Scientist: A tryptophan on a helix stands out at this site on the target, an MmcQ-like protein from unclassified Candidatus Saccharibacteria. The target's sequence is: MPNAQLDYPFGENTAVYKVKDRMFALISEKSDPLRISLKCDPVLAETLRQKYESVMPGYHLNKKHWNTVVLSGQLSWPQIQDLIKHSYGLVAG

The binder is a nanobody, numbered sequentially rather than by an antibody scheme, and it starts as: QVQLQESGGGLVQAGGSLRLSCAASGNISSKSLRGWYRQAPGKEREFVAAILASGSANYADSVKGRFTISRDNAKNTVYLQMNSLKPEDTAVYYCASLVLGYWGQGTQVTVSS

Folding the sequences together gives this model.
């Protein structure tokens, strides 16, 4: 993810990954299970939520455009990596 | 610009131990999510372990209890301690900064029976 930066704008417990000063990934450093919040195309986001119990609407984010994914859940790491690239592309593009 | 370099791979007998290291250089936060993946011949790359800046770790079920991930943020380095190795652990091990999308070149681990 070219030019991606890690910041803590909401305090030390929330890692926020940004590109062009816009968020594309958030990780709660104290969540159990470990979760990542990602921007997602609204149609795909709804499809993923319907298919996977471990994919949820973004908790503190716009629920139309953000999903929260449990990292130890139903999705493989390659699938999670693809979702990270998808989020980055929406924000960087 | 950003480079991740694995070391510590090699040949080891079943039941043995190895410690992998992953040093990061370039403009990359030492607090970023780091992890280890592995790929055996003819198989897809699979998750092994991940570690947060806080030190909280997640493991694949197949390695839980045998492998330990740790980090030294001052050195921007992540470690994988692999104990009780099995032939099934034979793979190329890659370190990664998962969210940032940086990957190492991989280090071969071979566990002989």
């Amino acid at each position: 993810m070219p030019n991606a930066q890690l910041d803590y704008p909401f305090g030390e417990n929330t890692a926020v990954y940004k590109v062009k000063d816009r968020m594309f990934a958030l990780i709660s450093e104290k969540s159990d299970p470990l979760r990542i919040s990602l921007k997602c195309d609204p149609v795909l986001a709804e499809t993923l939520r319907q298919k996977y119990e471990s994919v949820m609407p973004g908790y503190h984010l716009n629920k139309k455009h953000w999903n929260t994914v449990v990292l130890s859940g139903q999705l493989s790491w390659p699938q999670i990596q693809d979702l990270i690239k998808h989020s980055y592309g929406l924000v960087a593009g | 610009q950003v480079q991740l370099q694995e070391s510590g791979g090699g040949l080891v007998q079943a039941g043995g131990s190895l410690r992998l290291s992953c040093a990061a250089s370039g403009n990359i936060s030492s607090k970023s999510l780091r992890g280890w993946y592995r790929q055996a011949p003819g198989k897809e790359r699979e998750f092994v372990a991940a570690i947060l800046a806080s030190g909280s770790a997640n493991y694949a079920d197949s390695v839980k209890g045998r492998f330990t991930i740790s980090r030294d943020n001052a050195k921007n380095t992540v470690y994988l301690q692999m104990n009780s190795l099995k032939p099934e652990d034979t793979a190329v091990y890659y370190c990664a900064s998962l969210v940032l999308g940086y990957w190492g070149q991989g280090t071969q681990v071979t566990v002989s029976s």

Colleague: That tryptophan is the target's W77. All the structures and binding effects here are computed predictions, and none is measured.

Scientist: The first round makes the binder swaps A53→P and L98→A. Is this variant predicted to hold the target more tightly?

Colleague: Seemingly not; its grip loosens greatly, with no reliable pose. L98 in CDR3 lies against the target's W77 and Q81, and alanine would remove most of that surface. A53 in CDR2 only grazes the target's Y8 and E29, but proline could strain the loop. The starting design remains the running best.

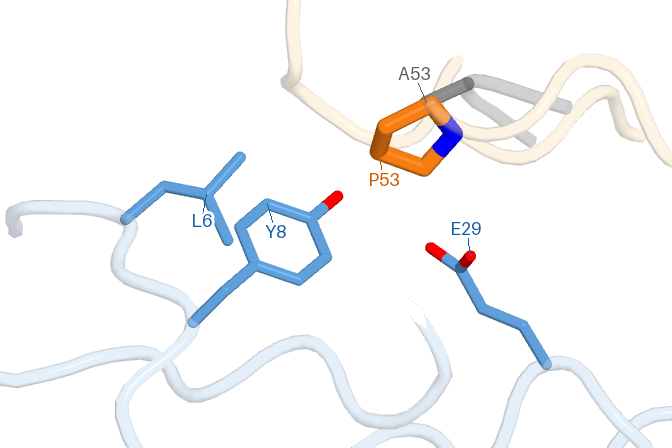
A53→P near the target's L6, Y8 and E29, with the old side chain gray, the new one orange and target residues blue. Dashes in these pictures mark polar contacts in a single prediction; the text follows the consensus of the predictions, so the two can differ.

Scientist: Is V99→Y with G101→Q, both in CDR3, a predicted improvement or a regression?

Colleague: A large regression, and the variant cannot be placed with confidence. V99 nestles among the target's Y17, F24 and I84, where tyrosine may be too big. G101 brushes the target's M1, and replacing glycine could restrict the backbone.

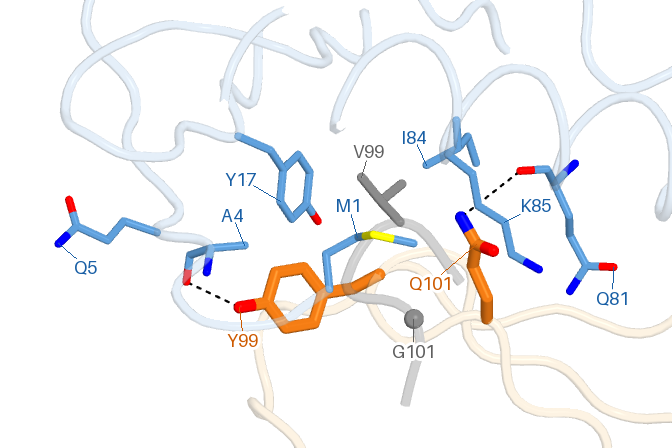
V99→Y and G101→Q near the target's M1, Y17, Q81 and I84.

Scientist: Is the variant with A50→E and L100→F predicted to bind more strongly?

Colleague: No, it appears far weaker, with no dependable pose. A50 in CDR2 meets the target's W77, a poor partner for a carboxylate. L100 in CDR3 touches the target's A4 and Y17 and forms a backbone hydrogen bond with M1. Phenylalanine stays hydrophobic, so the glutamate is a plausible culprit, though neither swap is isolated.

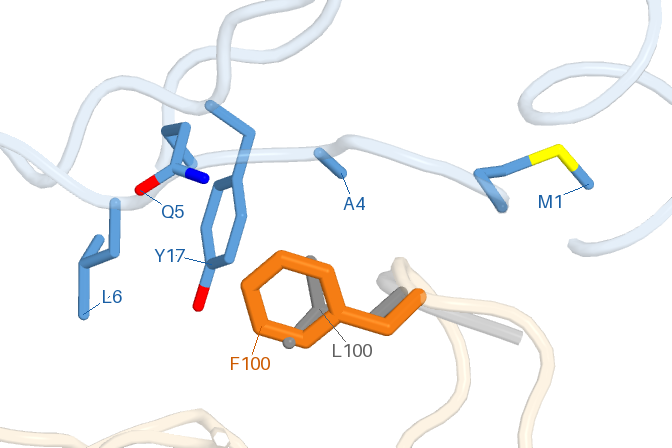
L100→F beside the target's M1, A4 and Y17.

Scientist: Do K31→T and A53→R tighten the modelled grip?

Colleague: Seemingly not; it loosens, and the pose becomes uncertain. K31 in CDR1 rests on the target's Y8, which the shorter threonine may not reach. Arginine at 53 could in principle pair with the target's E29, but nothing supports that here.

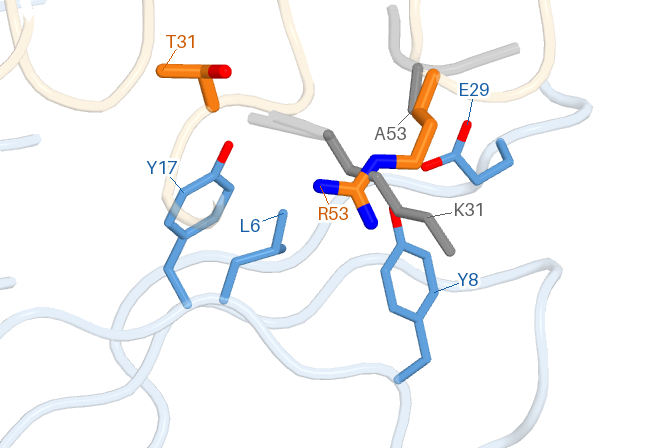
A53→R and K31→T near the target's L6, Y8 and E29.

Scientist: Against the running best, are S54→T and L98→I an improvement or a regression?

Colleague: Neither; predicted binding is on par. Position 54 in CDR2 just grazes the target's E29 with either side chain. I98 keeps the contact with the target's W77 but loses Q81. These conservative swaps seem tolerated, but are not carried forward.

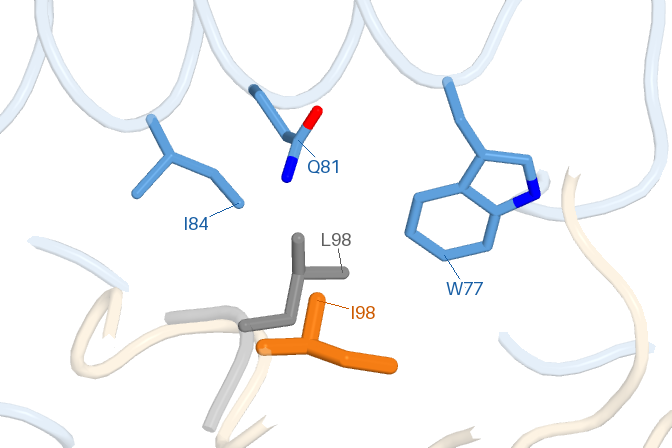
L98→I beside the target's W77, Q81 and I84.

Scientist: Is K31→H with S54→T predicted to bind more strongly?

Colleague: No, it appears much weaker and finds no convincing pose. Since S54→T is tolerated in the previous round, suspicion falls on the histidine. As with threonine, it may lack the long, flexible chain that lysine lays against the target's Y8.

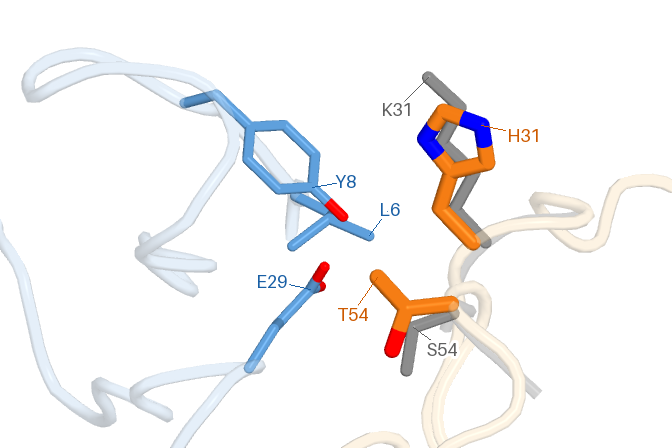
K31→H and S54→T near the target's L6, Y8 and E29.

Scientist: Next are L52→R and S56→N in CDR2. Does the variant hold on more tightly?

Colleague: Seemingly yes, by prediction, and it becomes the running best. L52 leans on the target's E29 and L34. Arginine keeps both, reaches I27, and hydrogen-bonds to the backbones of S28 and S31 and to the S31 side chain. Its long stem and polar tip seem to suit this partly hydrophobic, partly polar patch. N56 bonds to the target's E29 backbone, where serine has no lasting contact, so either swap may contribute. The binder's W103 also gains the target's W77, while K31 slackens against Y8 and V99 loses I84.

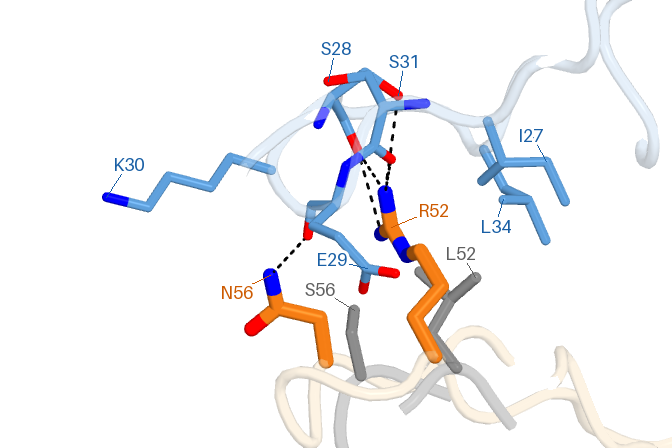
L52→R and S56→N beside the target's I27, S28, E29, S31 and L34.

Scientist: What about S29→F, R52→E, N58→Y and V99→S: improvement or regression?

Colleague: A steep predicted regression, without a credible pose. Glutamate cannot donate arginine's hydrogen bonds, and serine would give up valine's hydrophobic fit against the target's Y17 and F24. The aromatics add bulk where the binder's S29 skims the target's L6 and N58 meets L34. Any of these could matter.

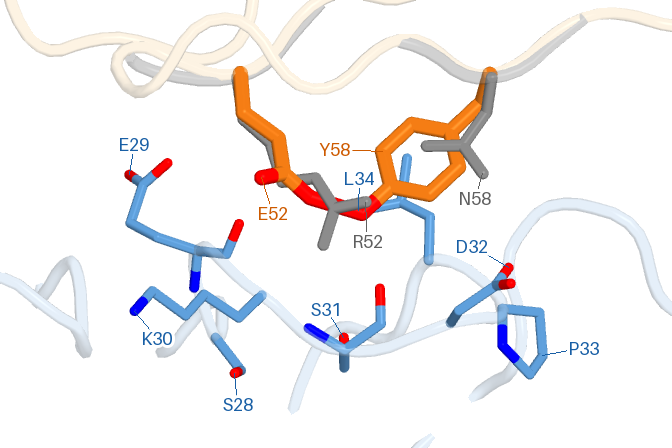
R52→E and N58→Y, laid onto the earlier design's pose, near the target's S28, E29, S31 and L34.

Scientist: Are R52→K and Y102→P predicted to strengthen binding?

Colleague: No, it appears far weaker, and the placement is unreliable. Lysine keeps the charge but lacks arginine's broad, hydrogen-bonding tip, which may be needed at the target's S28 and S31. Y102 has no stable target contact, but proline there could distort CDR3.

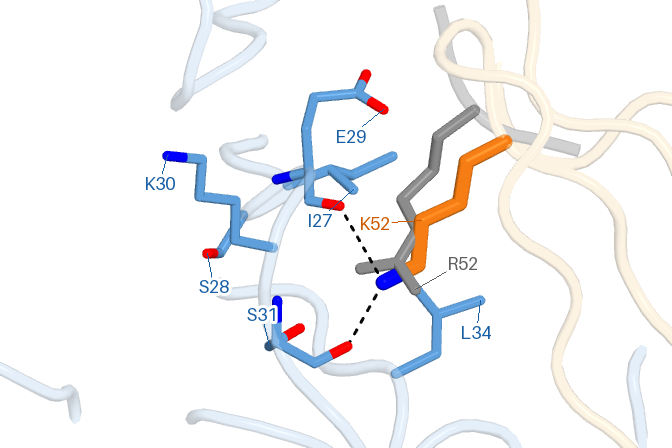
R52→K beside the target's I27, S28, E29, S31 and L34.

Scientist: Does the variant with K31→R and N58→D grip more tightly?

Colleague: Seemingly not; the predicted grip stays similar, so the running best stands. R31 settles onto the target's Y8, which lysine now only brushes. D58 in CDR2 keeps the contact with the target's L34 and adds a hydrogen bond to its backbone, but sits near the negative D32. Repulsion may offset the gains.

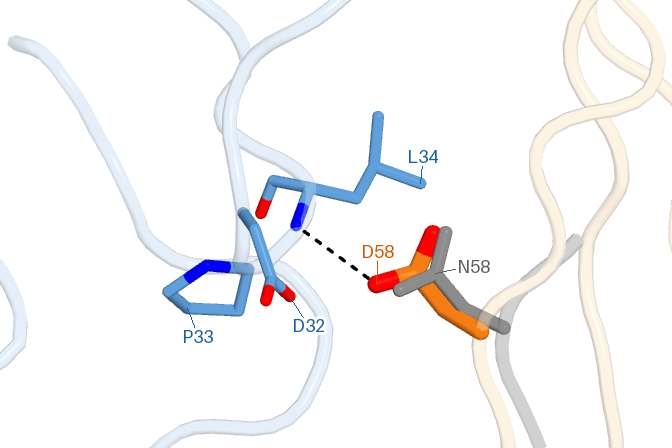
N58→D beside the target's D32, P33 and L34.

Scientist: Are L33→M, R52→K, L98→D and Y102→W an improvement or a regression?

Colleague: A large predicted regression, with no trustworthy pose. L33 in CDR1 lies against the target's I27 and L34 and makes a backbone hydrogen bond to Y17, and methionine may disturb that fit. R52's bonds are again at risk, and D98 would put a charge against the target's W77. Contacts say little about position 102.

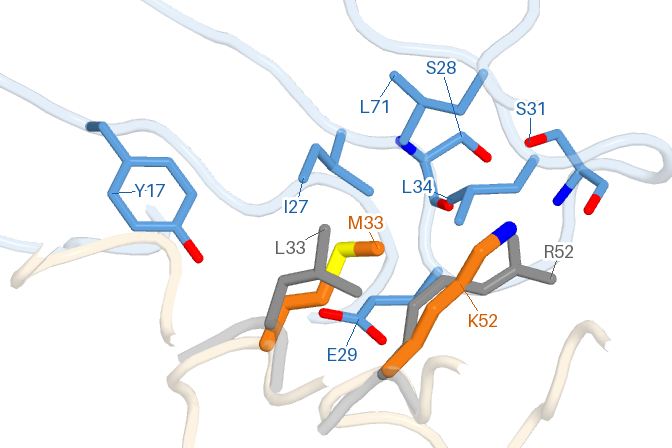
R52→K and L33→M, laid onto the earlier design's pose, near the target's Y17, I27, S31 and L34.

Scientist: Is the variant with A50→W, R52→Y, N58→D and Y102→W predicted to bind more strongly?

Colleague: No, it appears much weaker, and its position is unresolved. A50 now just skims the target's L34 and may have no room for tryptophan, while tyrosine is unlikely to reproduce R52's bonds. N58→D is tolerated earlier, making it a less likely cause, and Y102→W remains hard to judge.

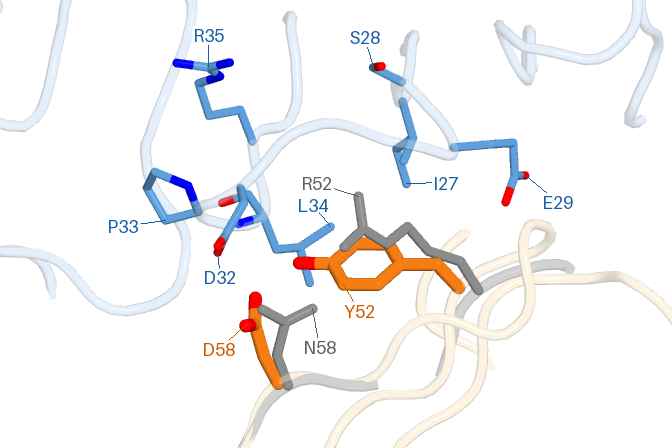
R52→Y and N58→D, laid onto the earlier design's pose, near the target's S28, E29, D32 and L34.

Scientist: Do L33→I, A50→P, V99→I and L100→M tighten the hold?

Colleague: Seemingly not; the modelled hold loosens sharply and no clear pose emerges. Three swaps are chemically mild, but all reshape residues that contact the target's Y17. Proline at 50 also removes a backbone hydrogen-bond donor and could disturb the nanobody's fold.

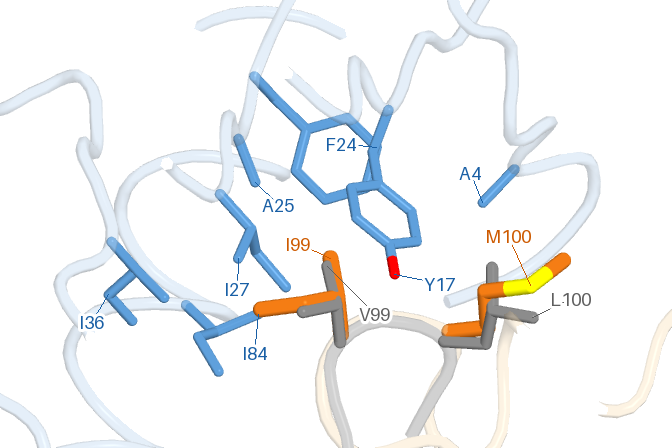
V99→I and L100→M near the target's A4, Y17, F24 and I84.

Scientist: How about S29→D, K31→R, R34→K and N58→D: improvement or regression?

Colleague: A predicted improvement, and the new running best. In CDR1, D29 sits more firmly than serine against the target's L6, while R31 bonds to the L6 backbone and rests on Y8. D58 again bonds to the target's L34 backbone, close to D32. The binder's position 34 has no lasting target contact before or after. Since K31→R with N58→D is neutral earlier, S29→D or R34→K seems to tip the balance, perhaps by positioning CDR1.

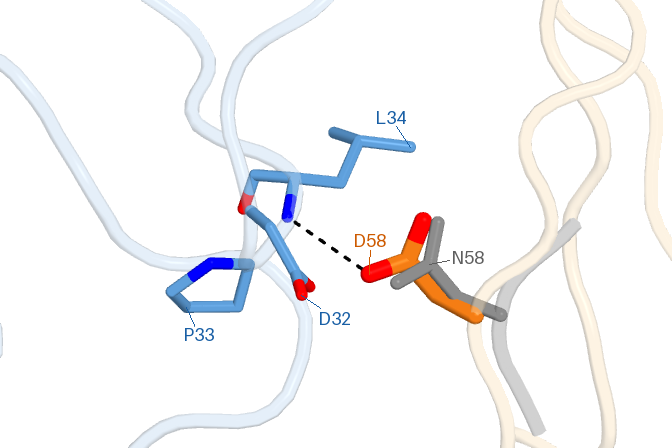
N58→D near the target's D32, P33 and L34.

Scientist: Are L98→I and L100→Y predicted to give stronger binding?

Colleague: Yes, it appears stronger, and this variant takes over as the running best. Position 98 trades the target's W77 for L71 and a backbone hydrogen bond to Q81. Y100 retains the backbone bond with the target's M1 and the contact with Y17, and bonds to the A4 backbone, plausibly through its hydroxyl. Elsewhere, the binder's R31, F47 and D58 gain contacts with the target's L6, S72 and P33, respectively. The earlier round with L98→I is neutral, which hints at tyrosine, but the background differs.

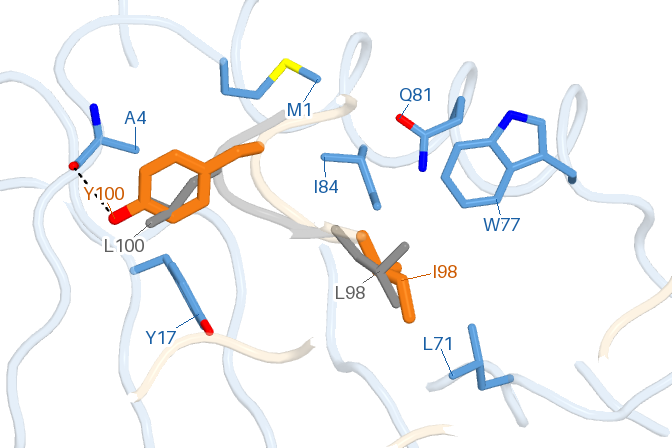
L100→Y and L98→I near the target's M1, A4, Y17, L71 and Q81.

Scientist: Does the variant with D58→N and Y100→D hold on more tightly?

Colleague: Seemingly not; its predicted grip loosens. N58 avoids the like charge of the target's D32 and still touches L34, but loses P33 and the hydrogen bonds to S72 and the L34 backbone. D100 keeps only the backbone bond with the target's M1, giving up Y17 and A4. The binder's R31, F47 and S54 lose contacts too. Both swaps probably cost something.

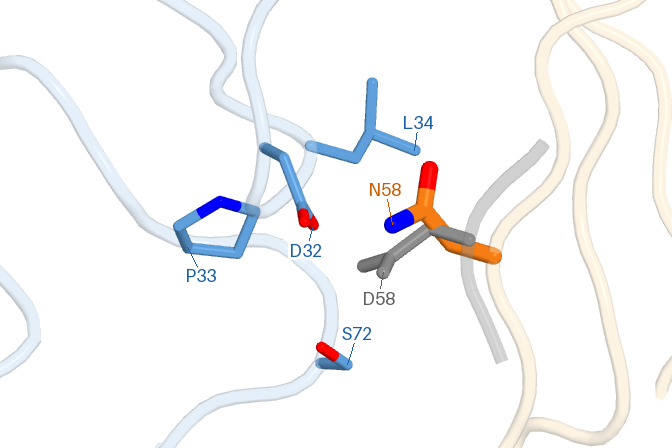
D58→N beside the target's D32, P33, L34 and S72.

Scientist: Are D58→L and A96→M an improvement or a regression?

Colleague: A large predicted regression. L58 touches the target's D32 and L34, but its side chain cannot make aspartate's hydrogen bonds. M96 in CDR3 keeps alanine's contact with the target's W77 and adds Q81, and Y100 gains contact with A4. However, the binder's F47 loses the target's L71 and S72, and I98 loses L71. The larger side chains may push that part of the interface apart.

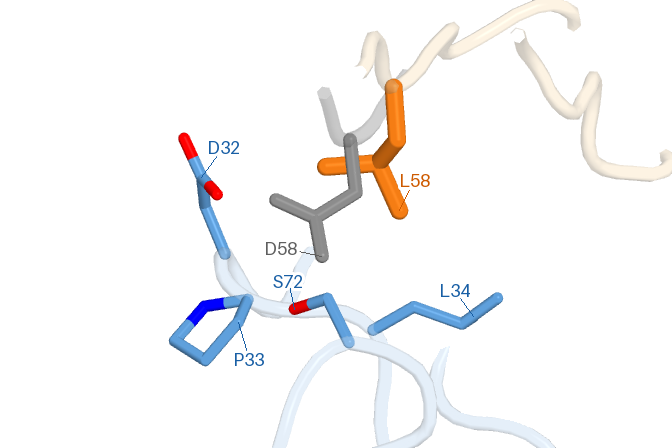
D58→L beside the target's D32, P33, L34 and S72.

Scientist: Which design is best overall?

Colleague: The one carrying S29→D, K31→R, R34→K, L52→R, S56→N, N58→D, L98→I and L100→Y. It is predicted to bind far better than the start, with moderate confidence in the interface. Its sequence is: QVQLQESGGGLVQAGGSLRLSCAASGNIDSRSLKGWYRQAPGKEREFVAAIRASGNADYADSVKGRFTISRDNAKNTVYLQMNSLKPEDTAVYYCASIVYGYWGQGTQVTVSS

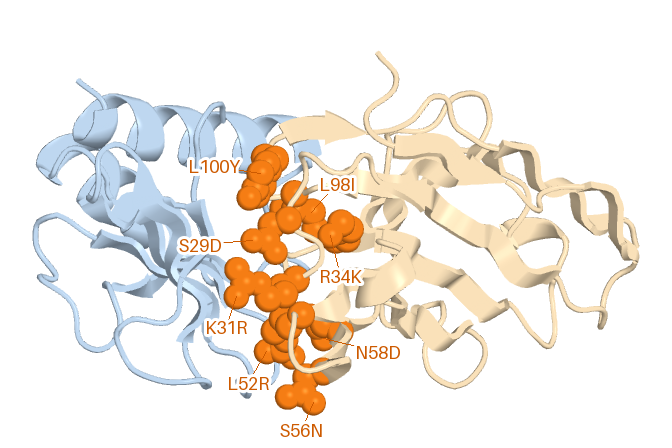
The final complex, with the target pale blue, the binder pale orange and side chains that differ from the start as orange spheres.

Scientist: So what does this target want from a binder?

Colleague: The predictions favor hydrogen bonds to its exposed backbone, supported by well-fitted hydrophobic contacts. In CDR2, that means arginine at 52 for the target's S28 and S31, small polar residues at 54 and 56 for E29, and aspartate at 58 for L34 and S72, despite nearby D32. In CDR1, they favor D29 and a long, basic residue at 31 by the target's L6, with L33 against I27 and L34.

In CDR3, they favor V99 against the target's Y17 and F24, and tyrosine at 100 for Y17 and the A4 backbone. The binder's Y37, A96 and W103 cover the target's W77, while F47 and I98 meet L71.

The predictions argue against replacing R52, putting acids at 50, 98 or 100, adding bulk at 50, 96 or 99, and introducing prolines into the CDRs. Those warnings are inferences, because every round combines swaps.